Reading a designed protein interface, one mutation at a time

The target is a DUF6593 domain-containing protein from the fungus Hebeloma cylindrosporum, and the binder is a designed miniprotein of 77 residues.

Target sequence: MSIHLTLSSKKPWDSIYRTQEGQVIYKVESVAPILGTRTMKISKTIPSFSDNRITAKGRQAQYLRDSFAHLATVEYHKIRSSRIRMGNLDVATDDYFRREGWSLINSGRKRVFTAPDGREYLWKLGKNNCKLFANDSERTPVARFHQRRLGIIRATRPASLEIFPTGTDIVDLIVITGAYMEKLRYEKNSTAANSDGGIPATVDSTSPF

Starting binder sequence: DDDDLDIEEALRVKRDYEHGEPGIRDELKALLRSSPGTEGIDFEKYSADELMFLVRDKLDDYGIPDDFDVDAYFASQ

Predicted starting complex, target first:
């Protein structure tokens, strides 16, 4: 059915993504070296290939393996289009994502990509979170981020990513594109706090301050 | 347009959804059918959770977060 991944931080671009049972599935790391290019690295937990038996004495010898396979890197550029690298793909984000919109006032908050299955999906960069639809006339729900809830009366809940049944075949891609879209949304909200009627710039139009 | 949602009705439906009220799919469909920007969508194939996704998307256009405390809001009315 739906998949729910809890985030270790409020920043999807810098979080550990866990199942409801607490099992780590994705690690998303943002790296901002003093010299060099800001990057986001996405990796996925490799199921242990040595999970046959607890060979040594179970509890003490049970080794928790933190092996990760690299999935993708996003390389942020200030002037040129940023890069997204995943599998054999190495492409500018302006080429991977197409902007959509009817109005110049709201342009830059709808981004379309094509998955390997040939289907198009649309990220909507909302005021509070990103939401993913199939790019069709049905507005088919695919995935959404949830912000961390701060409760005065109710318990605090962590940020999360909800993936609907229509998205279960592309979970890796949802995490990769979604972490990038949440970073882009965050930056657009920061620069558009007073005015949001302008022409959208590239994903790197916001200056990191 | 899409921004002409009846916000208080949407919040009422959200409260009913969160409380697990019977008939919530019919409430969600009625709300969405009365909202601009949903023409041509076949709501009969969507679950209550999928319908609520669409309602939450519209509420987000007004800056209302998914975890808005509808119980506190209506208690203060």
């Amino acid at each position: 059915m739906s998949i729910h991944l809890t985030l270790s931080s409020k920043k999807p671009w810098d979080s550990i993504y866990r199942t409801q049972e607490g099992q780590v599935i994705y690690k998303v790391e943002s790296v901002a070296p003093i010299l060099g290019t800001r990057t986001m690295k996405i990796s996925k937990t490799i199921p242990s290939f040595s999970d046959n038996r607890i060979t040594a004495k179970g509890r003490q010898a049970q080794y928790l393996r933190d092996s990760f396979a690299h999935l993708a890197t996003v390389e942020y550029h200030k002037i040129r289009s940023s890069r997204i690298r995943m599998g054999n793909l190495d492409v500018a984000t302006d080429d991977y994502f197409r902007r959509e919109g009817w109005s110049l006032i709201n342009s830059g908050r709808k981004r379309v990509f094509t998955a390997p299955d040939g289907r198009e999906y649309l990220w909507k960069l909302g005021k509070n979170n990103c939401k993913l639809f199939a790019n069709d006339s049905e507005r088919t729900p695919v995935a959404r981020f949830h912000q961390r809830r701060l409760g005065i009366i109710r318990a605090t809940r962590p940020a999360s990513l909800e993936i609907f049944p229509t998205g279960t075949d592309i979970v890796d891609l949802i995490v990769i594109t979604g972490a990038y879209m949440e970073k882009l949304r965050y930056e657009k909200n920061s620069t558009a706090a007073n005015s949001d009627g302008g022409i959208p710039a590239t994903v790197d139009s916001t200056s990191p301050f | 347009d899409d921004d002409d949602l009846d916000i208080e009705e949407a919040l009422r439906v959200k409260r009913d959804y969160e409380h697990g009220e019977p008939g919530i799919r019919d409430e969600l469909k009625a709300l969405l059918r009365s909202s601009p920007g949903t023409e041509g969508i076949d709501f009969e194939k969507y679950s209550a959770d999928e319908l609520m996704f669409l309602v939450r998307d519209k509420l987000d256009d007004y800056g209302i977060p998914d975890d808005f405390d509808v119980d506190a809001y209506f208690a203060s009315q």

Nothing here has been tested at the bench: the structures are computed, and so is every outcome, which rests on how a structure prediction model scores the interface.

The first round takes the starting design as the baseline. What does p.Lys58Leu do, in helix 3 of the binder?

Prediction: the variant ranks far lower, so the starting design stays the baseline. Lys58 makes no steady contact with the target, and with Leu58 the model can no longer place the binder with any confidence. The contacts therefore don't explain the drop. One inference is that a greasy side chain in place of a charged one disturbs the binder itself or how it settles, since no direct partner on the target is lost.

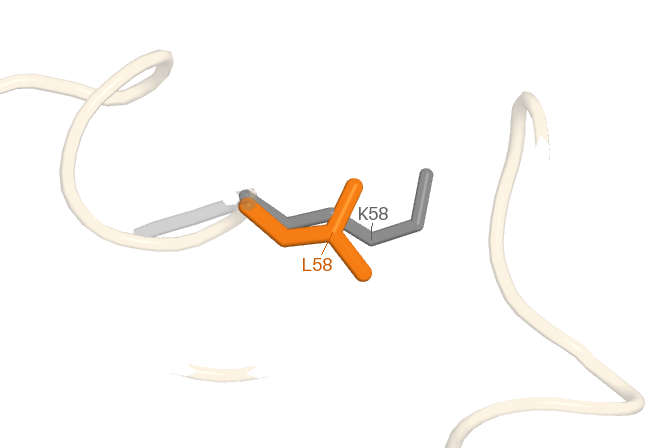
Close-up of p.Lys58Leu laid onto the earlier design's pose, with the old side chain gray and the new one orange; no target residue, which would be blue, is close enough to be drawn. These views use one predicted model apiece and draw its polar contacts as dashes; the text follows the consensus of the predictions, so the two can differ.

What if the charge is reversed in helix 2, with p.Glu27Lys?

Prediction: this is a better predicted binder, and it becomes the new baseline. Yet residue 27 has no steady contact with the target either as Glu or as Lys, and no contact elsewhere is recorded as changing. The benefit has no visible cause at the interface. It shows that a residue away from the partner can still matter to the prediction, but not why.

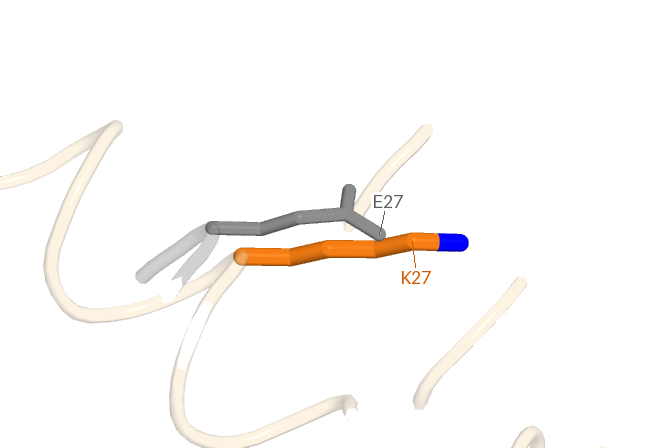
Close-up of p.Glu27Lys, with no target residue close enough to be drawn.

With Lys27 in place, how does p.Leu54Met fare in helix 3?

Prediction: predicted binding is weaker, and the baseline keeps Leu54. Both side chains pack against the target's Pro141, so that contact alone doesn't separate them. Around it, things shift. Binder Tyr46 swaps a side-chain hydrogen bond to the backbone of target Glu138 for one to that residue's side chain, and Asp66 gains a salt bridge with Lys131. In exchange, Ile41 no longer packs on Arg139, nor Lys45 on Glu138. Met is as nonpolar as Leu but more flexible, which may make it a less settled neighbor for Pro141.

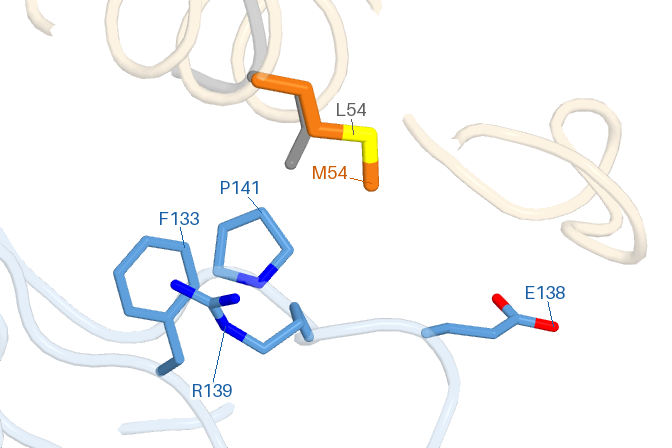
Close-up of p.Leu54Met, with target residues Phe133, Glu138, Arg139 and Pro141.

In the loop before helix 3, Ile41 packs against the target's Glu138 and Arg139. What does the aromatic replacement p.Ile41Phe do there?

Prediction: it ranks far lower and is not carried forward. The model loses its confident placement of the binder, so there are no new contacts to compare with the old ones. Phe is also nonpolar, so the loss of greasy character is not the issue; its larger ring may simply not fit where Ile does.

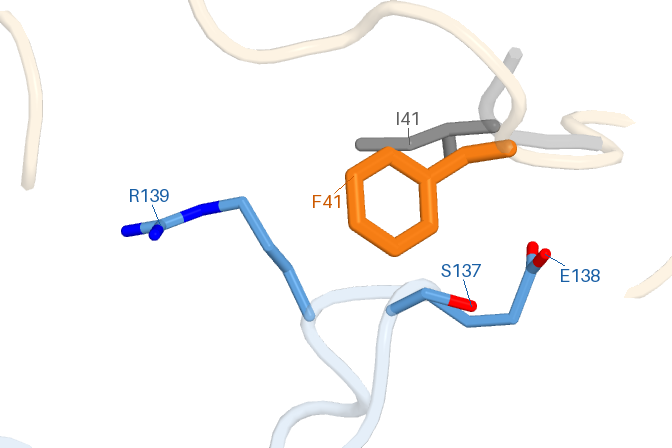
Close-up of p.Ile41Phe laid onto the earlier design's pose, with target residues Ser137, Glu138 and Arg139.

Back at position 54, what about a ring instead, with p.Leu54Phe?

Prediction: the variant is a poorer predicted binder, and Leu54 stays. Phe54 still packs on target Pro141 and adds Arg139, so it touches more of the target at this position than Leu does. The costs appear nearby: Tyr46 loses a hydrogen bond to Thr140, Glu50 its packing on Pro141, and Asp57 its packing on Phe133. A plausible reading is that the bulkier ring pushes its neighbors out of their places.

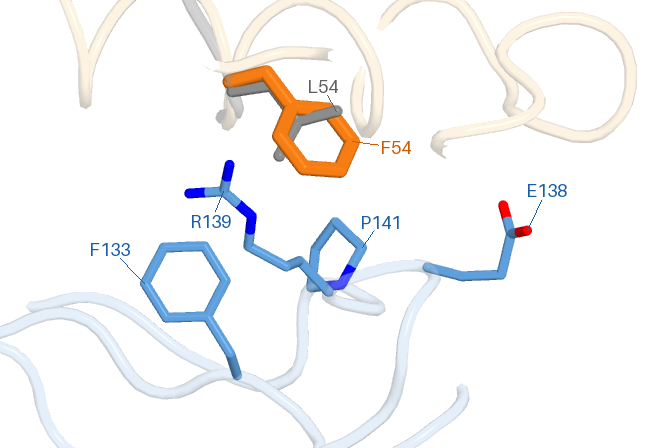
Close-up of p.Leu54Phe, with target residues Phe133, Glu138, Arg139 and Pro141.

Pro65 sits in the loop after helix 3 and packs on the target's Asn128. What changes with p.Pro65Asp?

Prediction: the variant ranks higher and becomes the baseline, now carrying Lys27 and Asp65. Asp65 packs on Asn128 just as Pro65 did, so the list of contacts hardly accounts for the gain. A charged, polar side chain may be better suited than Pro to a polar neighbor like Asn128, though that is an inference.

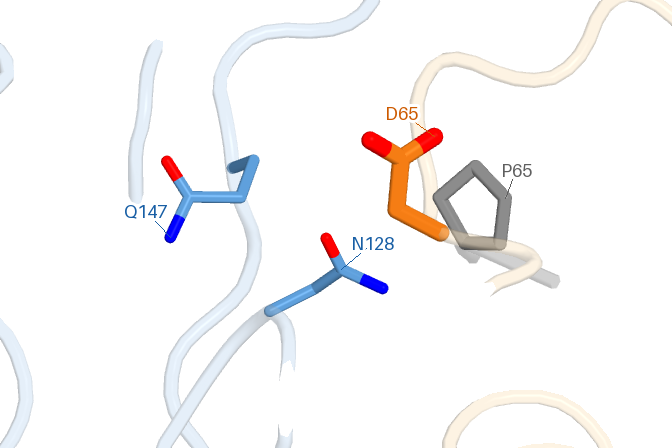
Close-up of p.Pro65Asp, with target residues Asn128 and Gln147.

Two residues earlier in the same loop is Gly63. What does p.Gly63Phe do?

Prediction: predicted binding is far weaker, and Gly63 remains. In the baseline, Gly63 only grazes target residues Lys127 and Asn128. With Phe63, the model has no trustworthy placement for the binder. Gly has no side chain to speak of, so a likely reason is that there is no room for a large ring this close to the target.

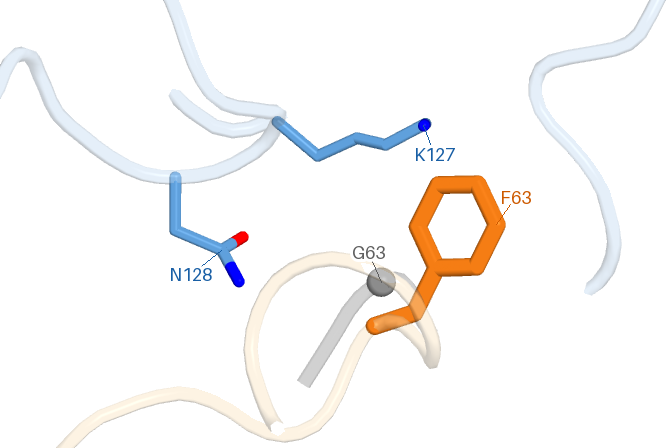
Close-up of p.Gly63Phe, with target residues Lys127 and Asn128.

Asp67, farther along the loop, packs on the target's Arg149. What if most of its side chain is removed, with p.Asp67Ala?

Prediction: the variant ranks level with the baseline, which stays unchanged. Ala67 makes only slight contact with Arg148 and Arg149. Elsewhere, binder Arg56 comes to pack on His146, and Asp71 forms a salt bridge with Arg154. Those gains may offset what is lost at position 67, which would suggest that the negative charge of Asp67 is not essential.

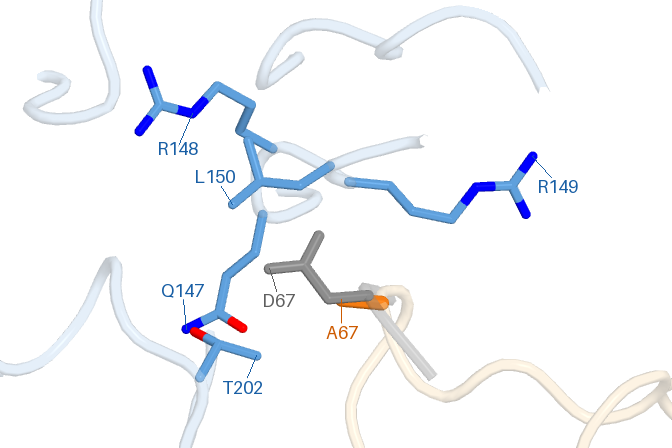
Close-up of p.Asp67Ala, with target residues Gln147, Arg148, Arg149, Leu150 and Thr202.

What does p.Lys14His do in helix 1, where the residue has no steady contact with the target?

Prediction: it ranks far lower, and Lys14 is kept. His14 has no steady contact either. The recorded losses are all at binder Asp60, in helix 3, which gives up its packing on Gly126 and Lys127 and its side-chain hydrogen bond to the backbone of Lys127. Whether those losses cause the drop or merely accompany it, the contacts can't say.

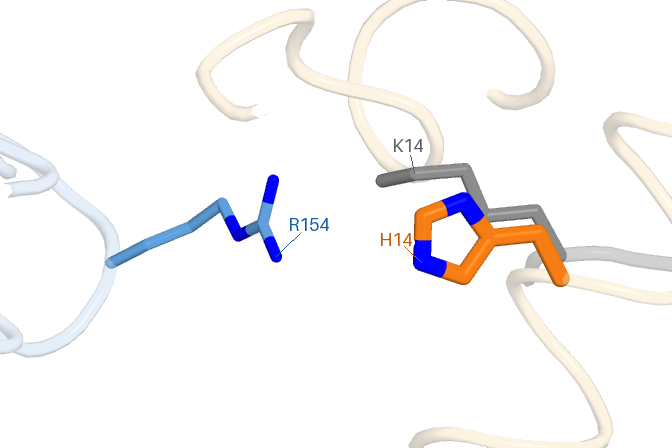
Close-up of p.Lys14His, with target residue Arg154.

Asp57 in helix 3 packs on the target's Lys124, Lys131 and Phe133, and forms salt bridges with Lys124 and Arg139. How does p.Asp57Asn compare?

Prediction: this is a far poorer predicted binder, and the baseline keeps Asp57. The model no longer settles on a reliable placement. Asn is nearly the same size as Asp but carries no charge, so the likeliest reason is the loss of the attraction to those two basic residues.

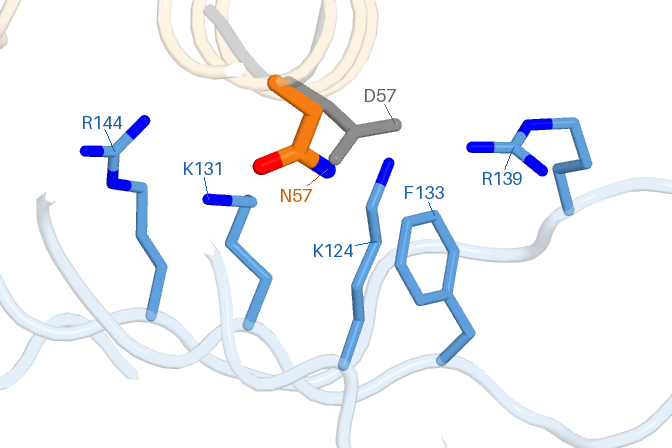
Close-up of p.Asp57Asn laid onto the earlier design's pose, with target residues Lys124, Lys131, Phe133, Arg139 and Arg144.

Near the end of helix 3, Tyr62 just grazes target Lys127. What follows from p.Tyr62Gln?

Prediction: nothing much changes in rank, and the baseline stands. Gln62 has no steady contact with the target. Asp60 loses the same contacts with Gly126 and Lys127 that went missing with His14, but gains a salt bridge with Arg144, while Asp65 hydrogen-bonds to Asn128 and Asp66 forms a salt bridge with Arg157. The new polar contacts may make up for the old ones. The comparison also warns against blaming the Lys14His result on the Asp60 losses alone.

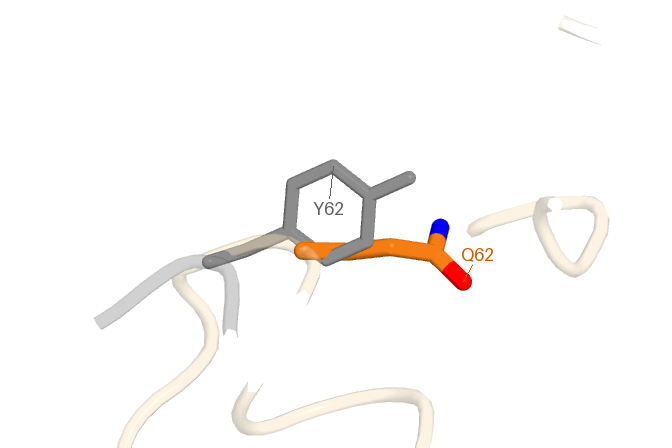
Close-up of p.Tyr62Gln, with no target residue close enough to be drawn.

Asp49, at the start of helix 3, lies near the target's Glu162, so two negative charges face each other. Does p.Asp49Arg, which puts a positive charge there, change the picture?

Prediction: the variant ranks far lower, and Asp49 stays. On charge alone, Arg near Glu162 looks sensible, yet the model loses its confident placement of the binder. No contacts are left to explain why. Arg is much longer than Asp, and it may not fit at this spot; in any case, pairing opposite charges on paper is not enough here.

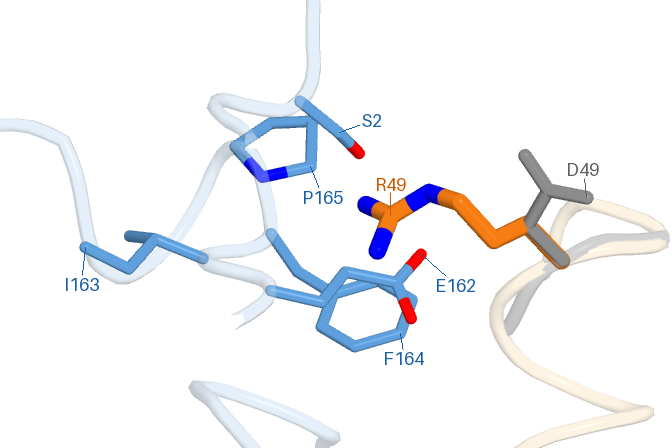
Close-up of p.Asp49Arg laid onto the earlier design's pose, with target residues Ser2, Glu162, Ile163, Phe164 and Pro165.

Arg56, also in helix 3, packs on the target's Arg144 although both are positive. What does p.Arg56Ala do?

Prediction: the variant and the baseline come out about even, so Arg56 is retained. Ala56 makes only light contact with Lys131 and Arg144, and Asp60 loses its salt bridge with Lys131. Removing one of two like charges may compensate for the packing and the salt bridge that go.

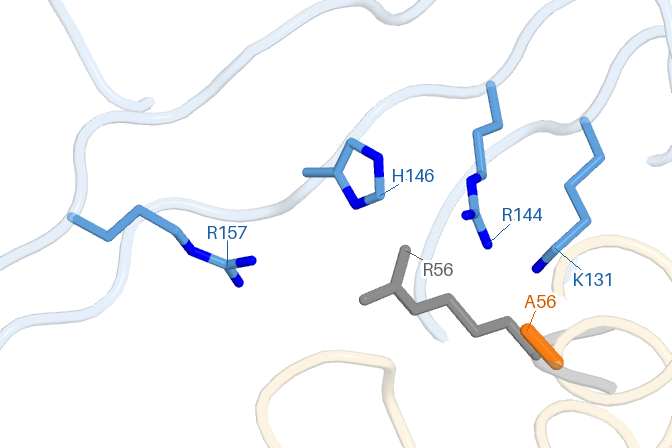
Close-up of p.Arg56Ala, with target residues Lys131, Arg144, His146 and Arg157.

In the loop before helix 3, the backbone of Asp42 hydrogen-bonds to the target's Glu138. What happens with p.Asp42Asn?

Prediction: there is no real difference in rank, and the baseline is unchanged. Asn42 keeps the same backbone hydrogen bond to Glu138. Because the side chain is not what makes that bond, it is reasonable that swapping the side chain matters little.

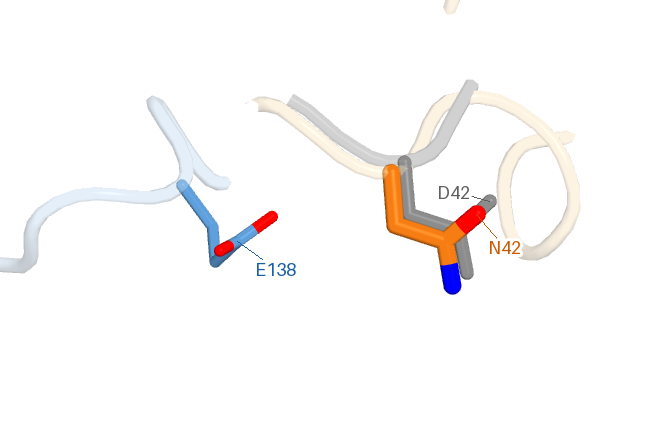
Close-up of p.Asp42Asn, with target residue Glu138.

Position 67 comes up again, this time with p.Asp67Asn. How does the amide compare with the acid?

Prediction: predicted binding is stronger, and the variant becomes the baseline. Asn67 still packs on target Arg149. Its side chain now also hydrogen-bonds to the backbone of Arg148 and to Arg157, and its own backbone bonds to Arg154. Nearby, Arg56 packs on His146, Asp65 packs on Gln147, and the backbone of Asp66 bonds to Gln147, though Asp66 loses its hydrogen bond to His146. An amide can both give and accept hydrogen bonds, which may help it here; Ala67, with no such group, only matched the baseline.

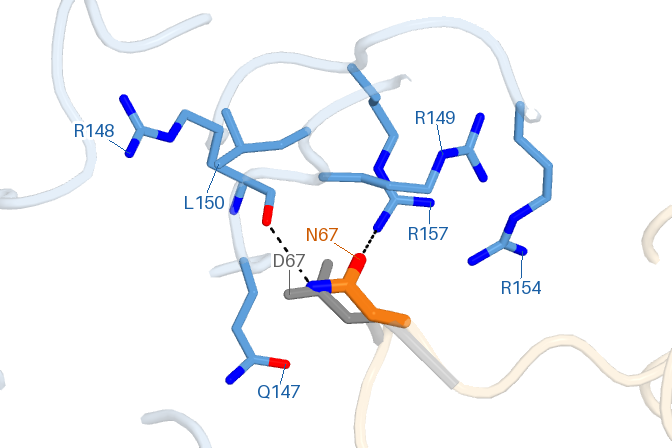
Close-up of p.Asp67Asn, with target residues Gln147, Arg148, Arg149, Leu150, Arg154 and Arg157.

That is the last round, and its variant is the best design overall. It carries p.Glu27Lys/p.Pro65Asp/p.Asp67Asn and ranks far higher than the starting design, with an interface the model predicts confidently.

Final binder sequence: DDDDLDIEEALRVKRDYEHGEPGIRDKLKALLRSSPGTEGIDFEKYSADELMFLVRDKLDDYGIDDNFDVDAYFASQ

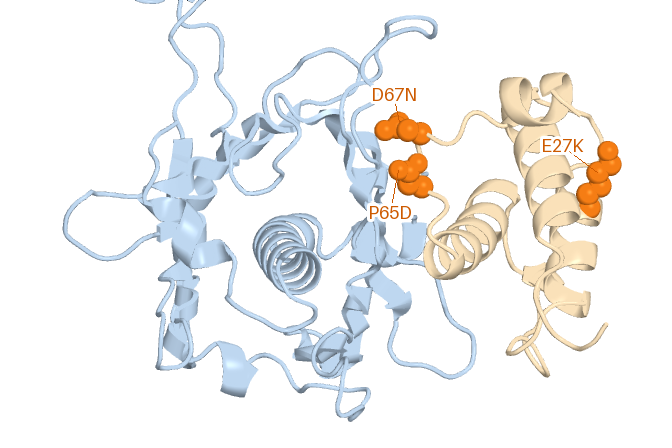
The whole final complex, with the target in pale blue, the binder in pale orange, and the side chains that differ from the start as orange spheres.

What does this target want from a binder? The predictions favor acidic side chains facing its basic residues. Asp57 is the best supported: it pairs with Lys124 and Arg139, and losing only its charge goes with a far lower rank. In the final model Asp60, Asp61, Asp66 and Asp69 also pair with Lys or Arg, but none of them was mutated, so their individual worth is untested. Nor is every acid needed, since Asp42 can become Asn at no predicted cost.

The predictions also favor compact nonpolar side chains at the other end of the interface. Ile41 beside Glu138 and Arg139, and Leu54 against Pro141, both do better than the replacements tried. Phe53 packs on Phe133, Pro141 and Phe164, among others, and looks central, but it was never varied.

In the loop after helix 3, small or polar residues are preferred: Gly at 63, Asp at 65 and Asn at 67, where hydrogen bonds to the target's arginine-rich stretch accompany the gain. Positions 56 and 62 appear tolerant, each judged from a single replacement.

The things to avoid are a large ring at 41, 54 or 63, loss of charge at 57, and Arg at 49, however attractive Glu162 makes it look. Residues far from the target deserve care too: changes at 14, 27 and 58 all move the prediction, for reasons the contacts do not show.